# Swaps in a nanobody against an Anaerolineaceae sulfotransferase

The target was a sulfotransferase family protein from unclassified Anaerolineaceae.

Target sequence: MTSLRSVMKRLLGGNTFITVVSGLPRSGTSMMMSALRAGGMPLLVDGIREADANNPKGYFEYERVKKLPVGDTEWLKSAEGKALKIISALLEYLPDANQYRVIFMERDIDEILKSQKRMLARSGTKKDDAVSDEDMRRYFQAHLEEVHSLLEARDWLKVTYVSYNDILRNPVREFQRVAKFLEGRVEPALMTAVVDPTLYREKINGDR

Starting nanobody, numbered sequentially along the chain: EVQLVESGGGLVQAGGSLRLSCVASGIFSAGGRMAWYRQPPGNERDWVATISFDFIDYADSVKGRFTVSRDNAKNTLYLQMNSLEPEDTATYYCWDLSNKIWGQGTLVTVSS

Here is the predicted structure of the unmutated complex.
């Protein structure tokens, strides 16, 4: 059910919404943020971007999102017309005062676990041996079920689900679908060039 | 029902160290996304660090000085705070993102 506030925003502004890239950590959210930027979407990232502009990982984070659980939401108005990354655990704190389009990244849970373990190992942080992979899988499955239910129930959170693996297999189709979801605010051909291994590799072999 | 109890706060001189603990009731948080927040006197609660299974993130103001860790066998979340500064003075709270519960807080006072 669309809220009255959301209806009024669509009628009056026509295109004022916040683009949210979400998912579990390591589900491809940074790749999507990079693709959106290449497609012409302004990103809301914090001031580290000026000091750390050469970070090739491009964390694409805005630290203030971490304060959503304690009611720090007024800044969200400045995110209208932009994209920001908000991990799945924080989506429930997005207030209905704004209209959101959520690109929810999905990826095989076992691939996510493997990627998270590599990231933790590189940071020097040791995983506690008492937590099994099966326990983590069950936890992530339960969390994803809760988040999917929340996204379907809240009409100020319009959602499309995007598979990381589907982007790799058919980036043209997937980014055309994302561009339609964002009402043409991004150029899908530019997004495809960033992540399509074949197109990117052909161009990058000239660039490499 | 899950409950969180923080401990380890106290008075410490600038440059000193403290280790905070947050003990969850017996079942945990074993998978849980856990976080540390802090509330300086007279100010709003602010984010310090988040730990999930293999994911850890820190506020810029504490990077390199604070380390979060977890012992899931003991249902305990830790915050090791080094090189403490007077602006680190706050009541520190642990928060279980999965169960959506807060601990009672533990006061850290850093004297200059």
């Amino acid at each position: 059910m669309t809220s009255l506030r959301s209806v009024m925003k669509r009628l009056l502004g026509g295109n004022t919404f916040i683009t949210v890239v979400s998912g579990l950590p390591r589900s491809g959210t940074s790749m999507m943020m990079s693709a959106l930027r290449a497609g012409g979407m302004p990103l809301l990232v914090d001031g580290i971007r000026e000091a750390d502009a050469n970070n090739p990982k491009g964390y694409f984070e805005y630290e203030r999102v971490k304060k959503l659980p304690v009611g720090d939401t007024e800044w969200l108005k400045s995110a209208e017309g932009k994209a920001l990354k908000i991990i799945s655990a924080l989506l429930e704190y997005l207030p209905d005062a704004n209209q959101y389009r959520v690109i929810f990244m999905e990826r095989d849970i076992d691939e996510i676990l493997k990627s998270q373990k590599r990231m933790l190992a590189r940071s020097g942080t040791k995983k506690d041996d008492a937590v099994s992979d099966e326990d983590m899988r069950r936890y992530f499955q339960a969390h994803l079920e809760e988040v999917h239910s929340l996204l379907e129930a809240r009409d100020w959170l319009k959602v499309t689900y995007v598979s990381y693996n589907d982007i790799l297999r058919n980036p043209v189709r997937e980014f055309q679908r994302v561009a339609k979801f964002l009402e043409g605010r991004v150029e899908p051909a530019l997004m495809t060039a960033v992540v399509d291994p074949t197109l990117y590799r052909e161009k990058i072999n000239g660039d490499r | 029902e899950v409950q969180l109890v923080e401990s380890g706060g106290g008075l410490v001189q600038a440059g000193g160290s403290l280790r905070l603990s947050c003990v969850a009731s017996g079942i945990f948080s074993a998978g849980g996304r856990m976080a540390w927040y802090r509330q300086p006197p007279g100010n709003e609660r602010d984010w310090v660090a988040t730990i999930s299974f293999d994911f850890i993130d820190y506020a810029d103001s504490v990077k390199g000085r604070f380390t979060v860790s977890r012992d899931n066998a003991k249902n305990t979340l830790y915050l090791q705070m080094n090189s403490l500064e007077p602006e680190d003075t706050a009541t520190y709270y642990c928060w279980d993102l999965s169960n959506k519960i807060w601990g009672q807080g533990t006061l850290v006072t850093v004297s200059s």

All structures and binding outcomes here were predicted by computer, not measured.

## Gly31→Leu

The first mutant put leucine at the binder's Gly31, a CDR1 residue that grazed target Tyr139. It ranked worse than the baseline, the best design so far and at this point the starting nanobody. No reliable pose emerged, perhaps because there was little room for a side chain.

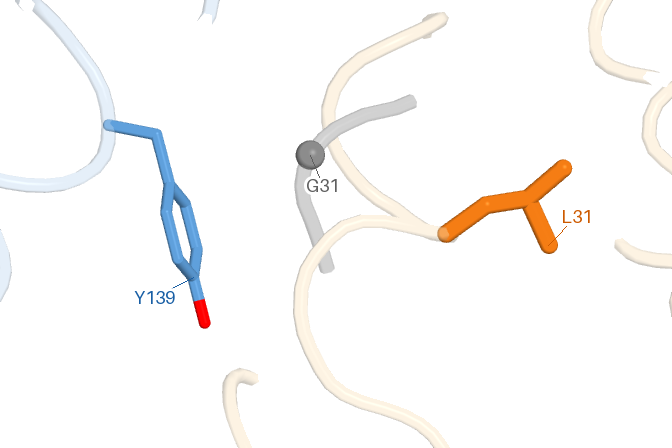
Gly31→Leu laid onto the earlier pose near target Tyr139, with the old residue gray, the new one orange and the target blue. Only one of the repeated predictions is pictured each time, with dashes for its possible hydrogen bonds; only those that persist from model to model count as bonds in the text.

## Tyr58→Phe

Tyr58, in the binder's CDR2, had no consistent contact with the target. Swapping it for phenylalanine left the ranking about the same. The new ring found no steady partner either, so the hydroxyl probably mattered little.

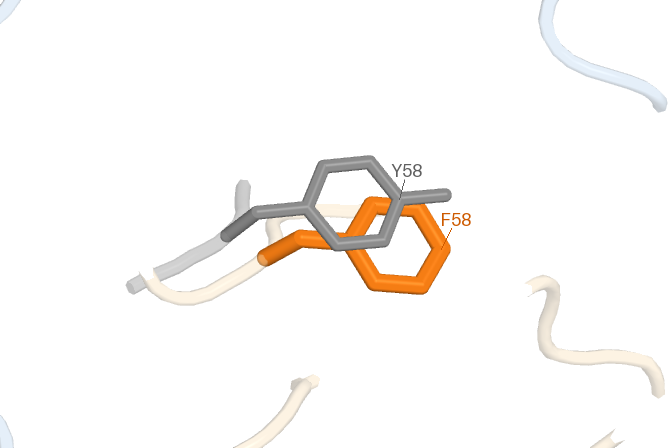
Tyr58→Phe, with no target residue near enough to draw.

## Ser98→Asn

In CDR3, Ser98 hydrogen-bonded to target Tyr139. The asparagine mutant ranked level with the baseline. Asn98 only brushed the tyrosine, suggesting that the serine's bond was dispensable.

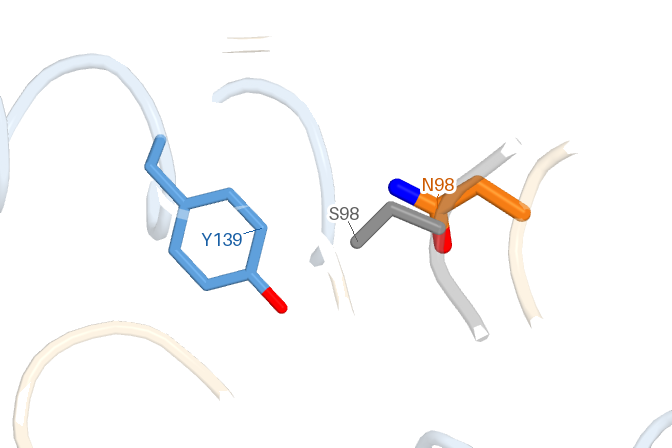
Ser98→Asn beside target Tyr139.

## Ile56→Leu

This CDR2 swap moved the branch point of Ile56, which rested against Thr125 in a target loop. The ranking hardly changed. Leucine made only glancing contact with Thr125, so close packing there seemed to contribute little.

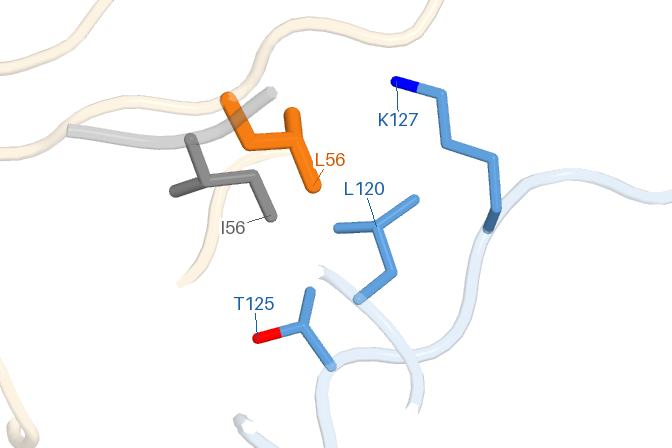
Ile56→Leu with target Leu120, Thr125 and Lys127.

## Asp57→Asn

Asp57 in CDR2 formed a salt bridge with target Lys66 while lying near the like-charged Glu61. With asparagine in its place, the design ranked far worse and could not be docked with confidence. Since the swap kept the shape and removed the charge, the attraction to Lys66 probably outweighed any repulsion from Glu61.

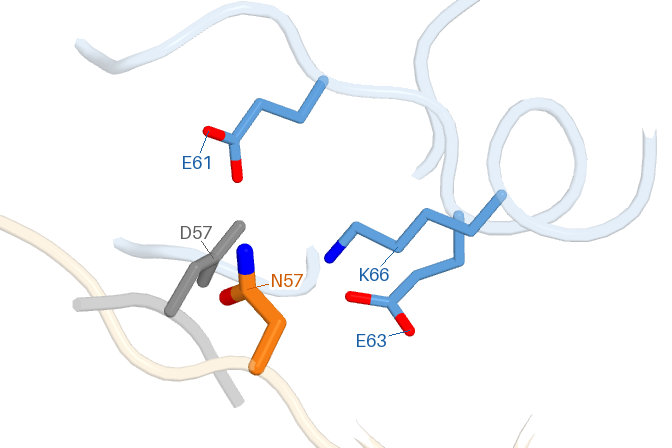
Asp57→Asn with target Glu61, Glu63 and Lys66.

## Arg33→Lys

The binder's Arg33, in CDR1, packed against target Ala89 and His143, hydrogen-bonded to that histidine, and made a backbone hydrogen bond with Tyr139. The lysine mutant ranked worse, and its pose was uncertain. Positive charge alone was apparently not enough; arginine's reach and flat, hydrogen-bonding guanidinium group may have mattered.

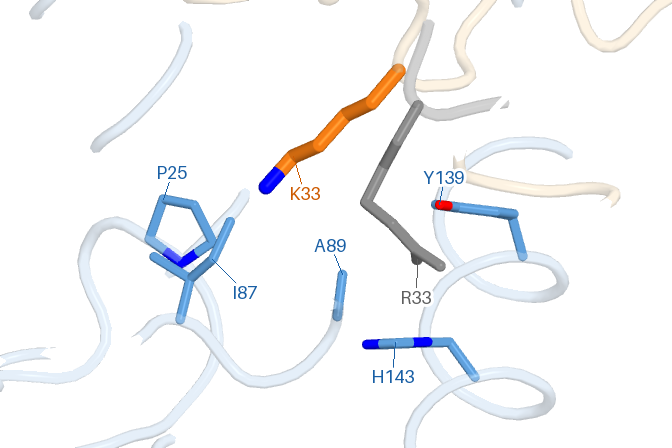
Arg33→Lys with target Ala89, Tyr139 and His143.

## Ala59→Asn

Ala59 in CDR2 lay just within reach of target Glu63. Asparagine here ranked worse and gave no dependable pose. A larger polar group may have been hard to accommodate, though so faint a contact did not explain the result.

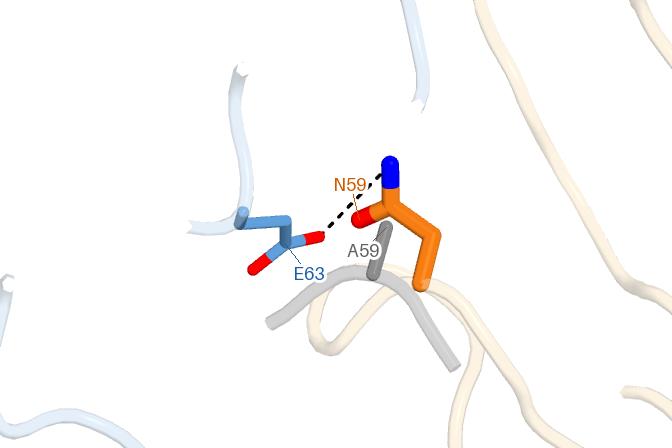
Ala59→Asn beside target Glu63.

## Phe53→Asn and Ser98→Arg

This mutant changed CDR2's Phe53, which lay against target Val131, Met136, Tyr139 and Phe140, along with Ser98, the hydrogen-bond partner of Tyr139. It ranked far worse, with no convincing complex. Asparagine would cover that hydrophobic patch poorly, and arginine might crowd Tyr139, but the two effects could not be separated.

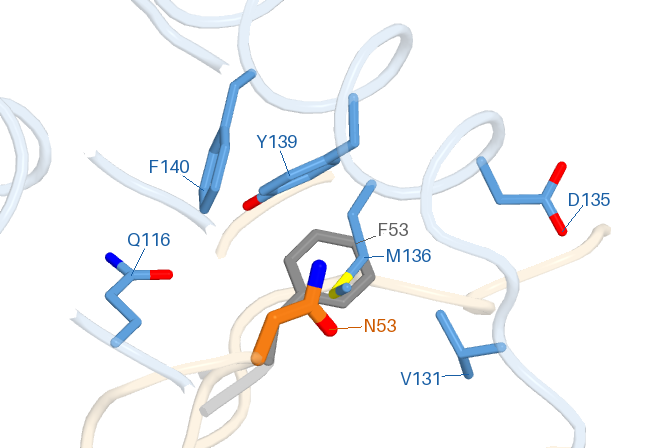
Phe53→Asn laid onto the earlier pose among target Val131, Met136, Tyr139 and Phe140.

## Gly31→Tyr

Next, tyrosine replaced the binder's Gly31, at the edge of target Tyr139. The mutant ranked worse. As with leucine, its placement was unreliable, consistent with a tight space or a loop that needed glycine's backbone freedom.

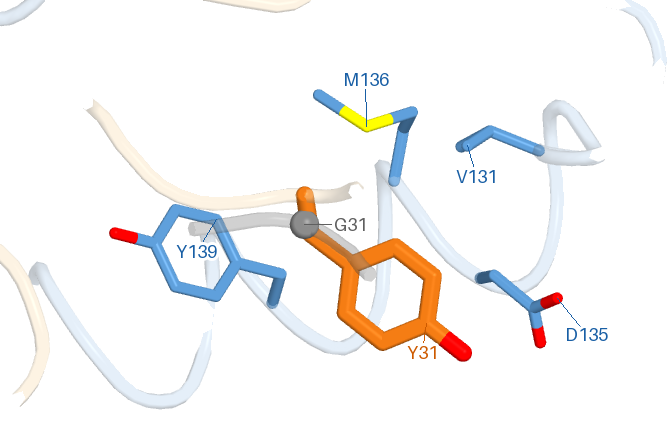
Gly31→Tyr with target Val131, Asp135, Met136 and Tyr139.

## Ser98→Thr

Threonine added a methyl group to Ser98, the CDR3 residue bonded to target Tyr139. The ranking stayed about where it was. Thr98 kept the hydrogen bond and also packed against the tyrosine, while binder Trp95 lost contact with target Tyr93, possibly offsetting any gain.

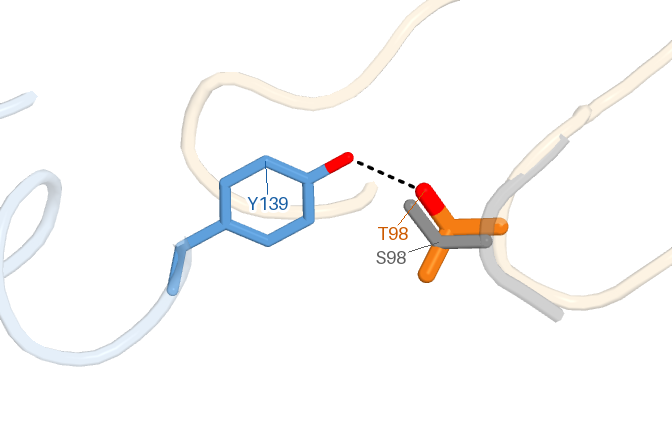
Ser98→Thr beside target Tyr139.

## Arg33→Gln and Phe53→Gln

Glutamine replaced both the binder's Arg33, which touched target Ala89, Tyr139 and His143, and its Phe53, on the patch around target Met136. This mutant ranked far worse and had no trustworthy pose. Losing the guanidinium, putting a polar amide on a hydrophobic surface, or both could have been responsible.

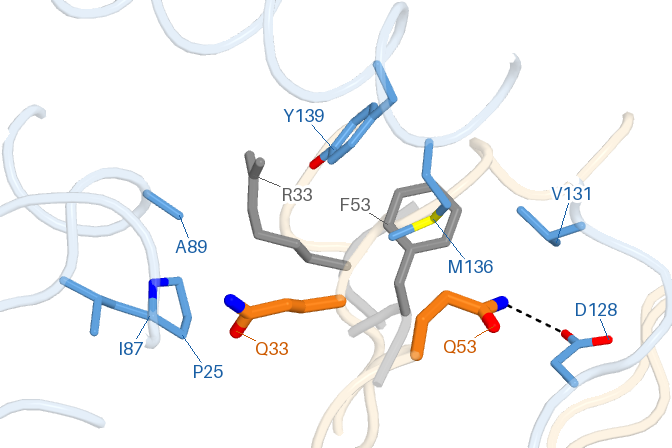
Arg33→Gln and Phe53→Gln with target Ala89, Val131, Met136 and Tyr139.

## Ser98→Asp

This swap brought a negative charge to the binder's Ser98, whose hydroxyl bonded to target Tyr139. The mutant ranked better and became the baseline. Asp98 both hydrogen-bonded to the tyrosine and packed against it. Elsewhere, binder Asn72 met target Asp128, and binder Ile56 left Thr125. Threonine had made the same kinds of contact with Tyr139 without benefit, so the advantage may have come from the carboxylate, a strong hydrogen-bond acceptor.

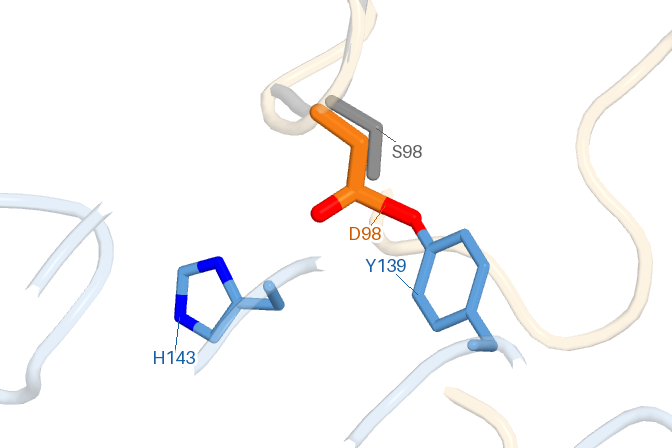
Ser98→Asp with target Tyr139 and His143.

## Gly31→Ser

In the new baseline, binder Gly31 lightly touched target Val131, Met136 and Tyr139. Serine at this position ranked worse. Ser31 packed against Tyr139, binder Phe53 picked up target Val131, and binder Asp57 formed a salt bridge with target Arg49, while the Asn72 contact with Asp128 disappeared. These contacts did not explain the drop, but with small and large replacements all doing worse, the loop probably favored glycine's flexibility.

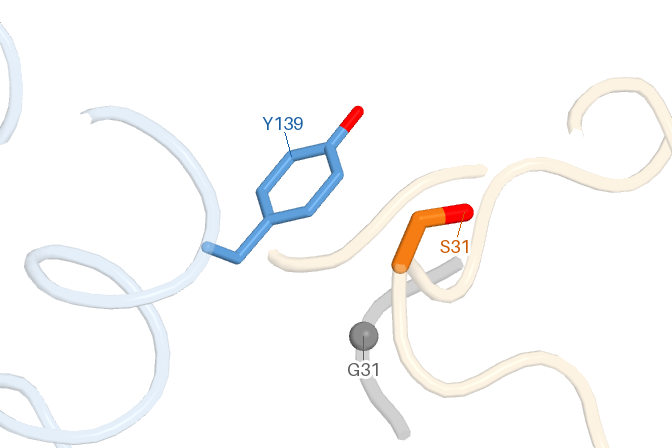
Gly31→Ser beside target Tyr139, with the old binder laid onto the new pose.

## Asp54→Phe

Asp54 in CDR2 packed against Gln116 on a target helix. Exchanging it for phenylalanine gave a mutant that ranked far worse. No credible pose was found, and the aspartate's modest contact offered no clear explanation.

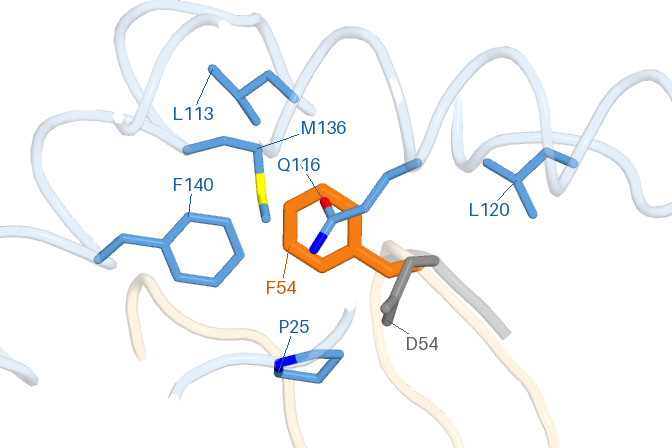
Asp54→Phe laid onto the earlier pose near target Leu113, Gln116, Leu120 and Met136.

## Leu97→Gln

Leu97, in CDR3, only skimmed target Ala89. The glutamine mutant ranked far better and was carried forward, together with Asp98. Gln97 hydrogen-bonded to the backbone of Ala89, which leucine's side chain could not do, and this probably helped anchor the loop. Binder Phe53 and Ile56 also regained target Val131 and Thr125, respectively, while binder Lys100 stopped packing against target Glu92.

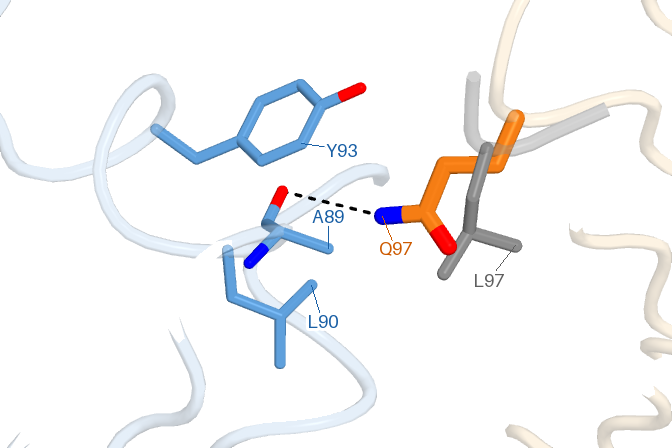
Leu97→Gln with target Ala89, Leu90 and Tyr93.

## Asp54→Tyr and Phe55→Ile

Two CDR2 neighbors changed together: Asp54, which lay against target Gln116, and Phe55, which lay against target Pro25. The pair ranked better, and both swaps joined the baseline. Tyr54 spread across target Leu113, Gln116, Lys117, Leu120 and Met136, and Ile55 kept Pro25 while adding Gln116. Binder Trp95 lost target Pro69. The broader nonpolar packing plausibly helped, with the smaller isoleucine perhaps making room for the ring, but neither swap could be credited alone.

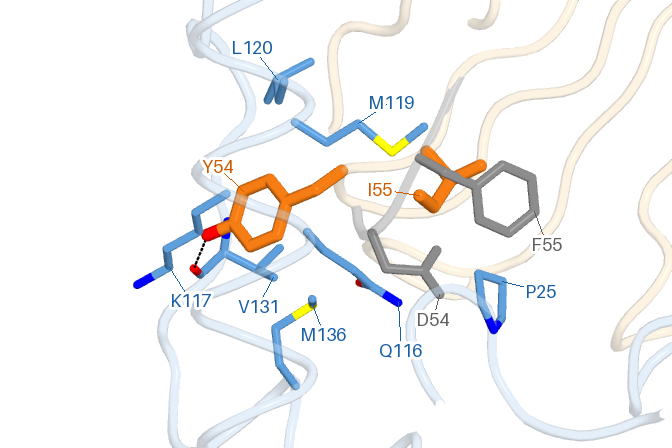
Asp54→Tyr and Phe55→Ile with target Pro25, Gln116, Lys117, Leu120 and Met136.

## Tyr54→Phe

This swap removed the hydroxyl from binder Tyr54, which covered target Leu113, Gln116, Lys117, Leu120 and Met136. The mutant ranked about the same, so tyrosine stayed. Phe54 traded Leu113 for Lys127 and kept the other contacts, suggesting that the hydroxyl was optional. The same residue had fared far worse alongside Phe55 and Leu97, so its fit evidently depended on changes at one or both of those binder positions.

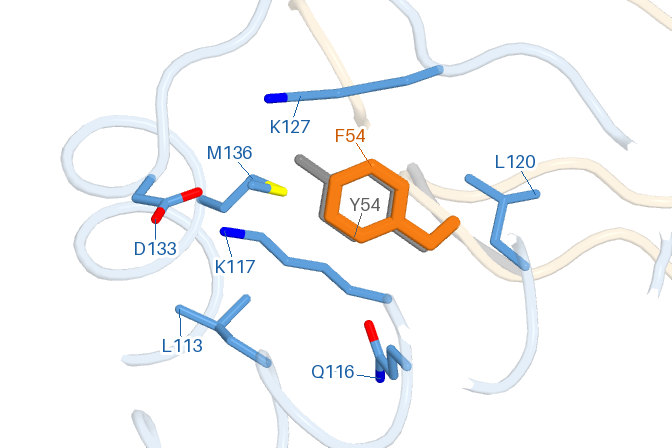
Tyr54→Phe with target Leu113, Gln116, Lys117, Leu120, Lys127 and Met136.

## Phe53→Val

Valine shortened the binder's Phe53, which sat on target Val131, Met136, Tyr139 and Phe140. The ranking was essentially unchanged, and phenylalanine was retained. Val53 held Val131 and Met136 and reached Lys127 but gave up the aromatic partners, while binder Tyr54 lost target Leu120. In this background, a smaller hydrophobic side chain appeared sufficient.

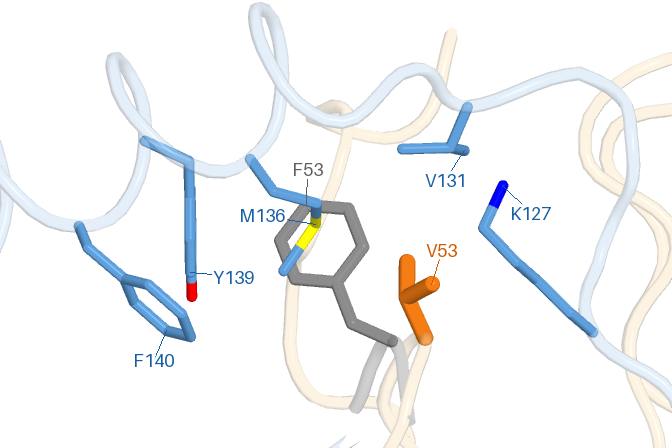
Phe53→Val with target Lys127, Val131, Met136, Tyr139 and Phe140.

## The resulting design and what the target favored

The best design carried Asp54→Tyr, Phe55→Ile, Leu97→Gln and Ser98→Asp. It ranked far better than the starting nanobody, and its interface was predicted with confidence.

Final sequence: EVQLVESGGGLVQAGGSLRLSCVASGIFSAGGRMAWYRQPPGNERDWVATISFYIIDYADSVKGRFTVSRDNAKNTLYLQMNSLEPEDTATYYCWDQDNKIWGQGTLVTVSS

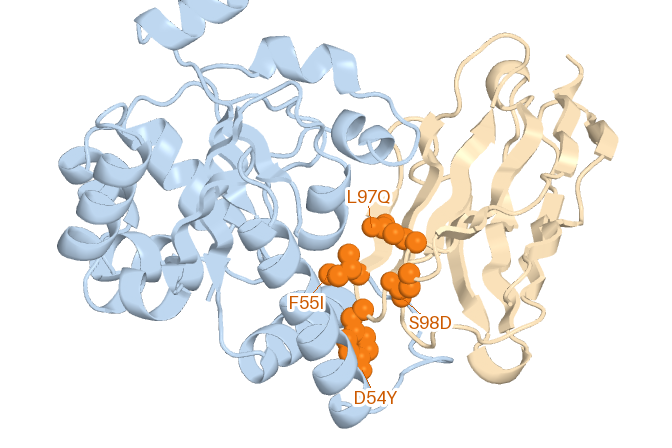
The whole final complex, with the target pale blue, the binder pale orange and the side chains changed from the start as orange spheres.

The predictions favored nonpolar packing from CDR2: a hydrophobic residue at binder position 53 against target Val131 and Met136, and an aromatic ring at 54, paired with Ile55, against the helix bearing target Gln116 and Leu120. In CDR3 they favored polar partners, namely Gln97 for the backbone of target Ala89 and Asp98 for target Tyr139.

They also favored keeping the binder's Asp57 charged opposite target Lys66, and keeping Arg33, although its early hydrogen bonds were absent from the final model. Among the untested positions, binder Tyr37, Arg45, Asp46, Trp47 and Trp102 formed a framework surface against target Glu63, Lys66, Lys67 and Val70, and binder Lys100 made a salt bridge with target Glu92.

Conservative swaps at binder positions 56 and 58 made little difference. The changes to avoid, by these predictions, were replacing Gly31, neutralizing Asp57, putting lysine at 33 or asparagine at 59, and adding Phe54 while Phe55 and Leu97 remained. Polar amides at 53 also looked risky, though they were only tried alongside other swaps.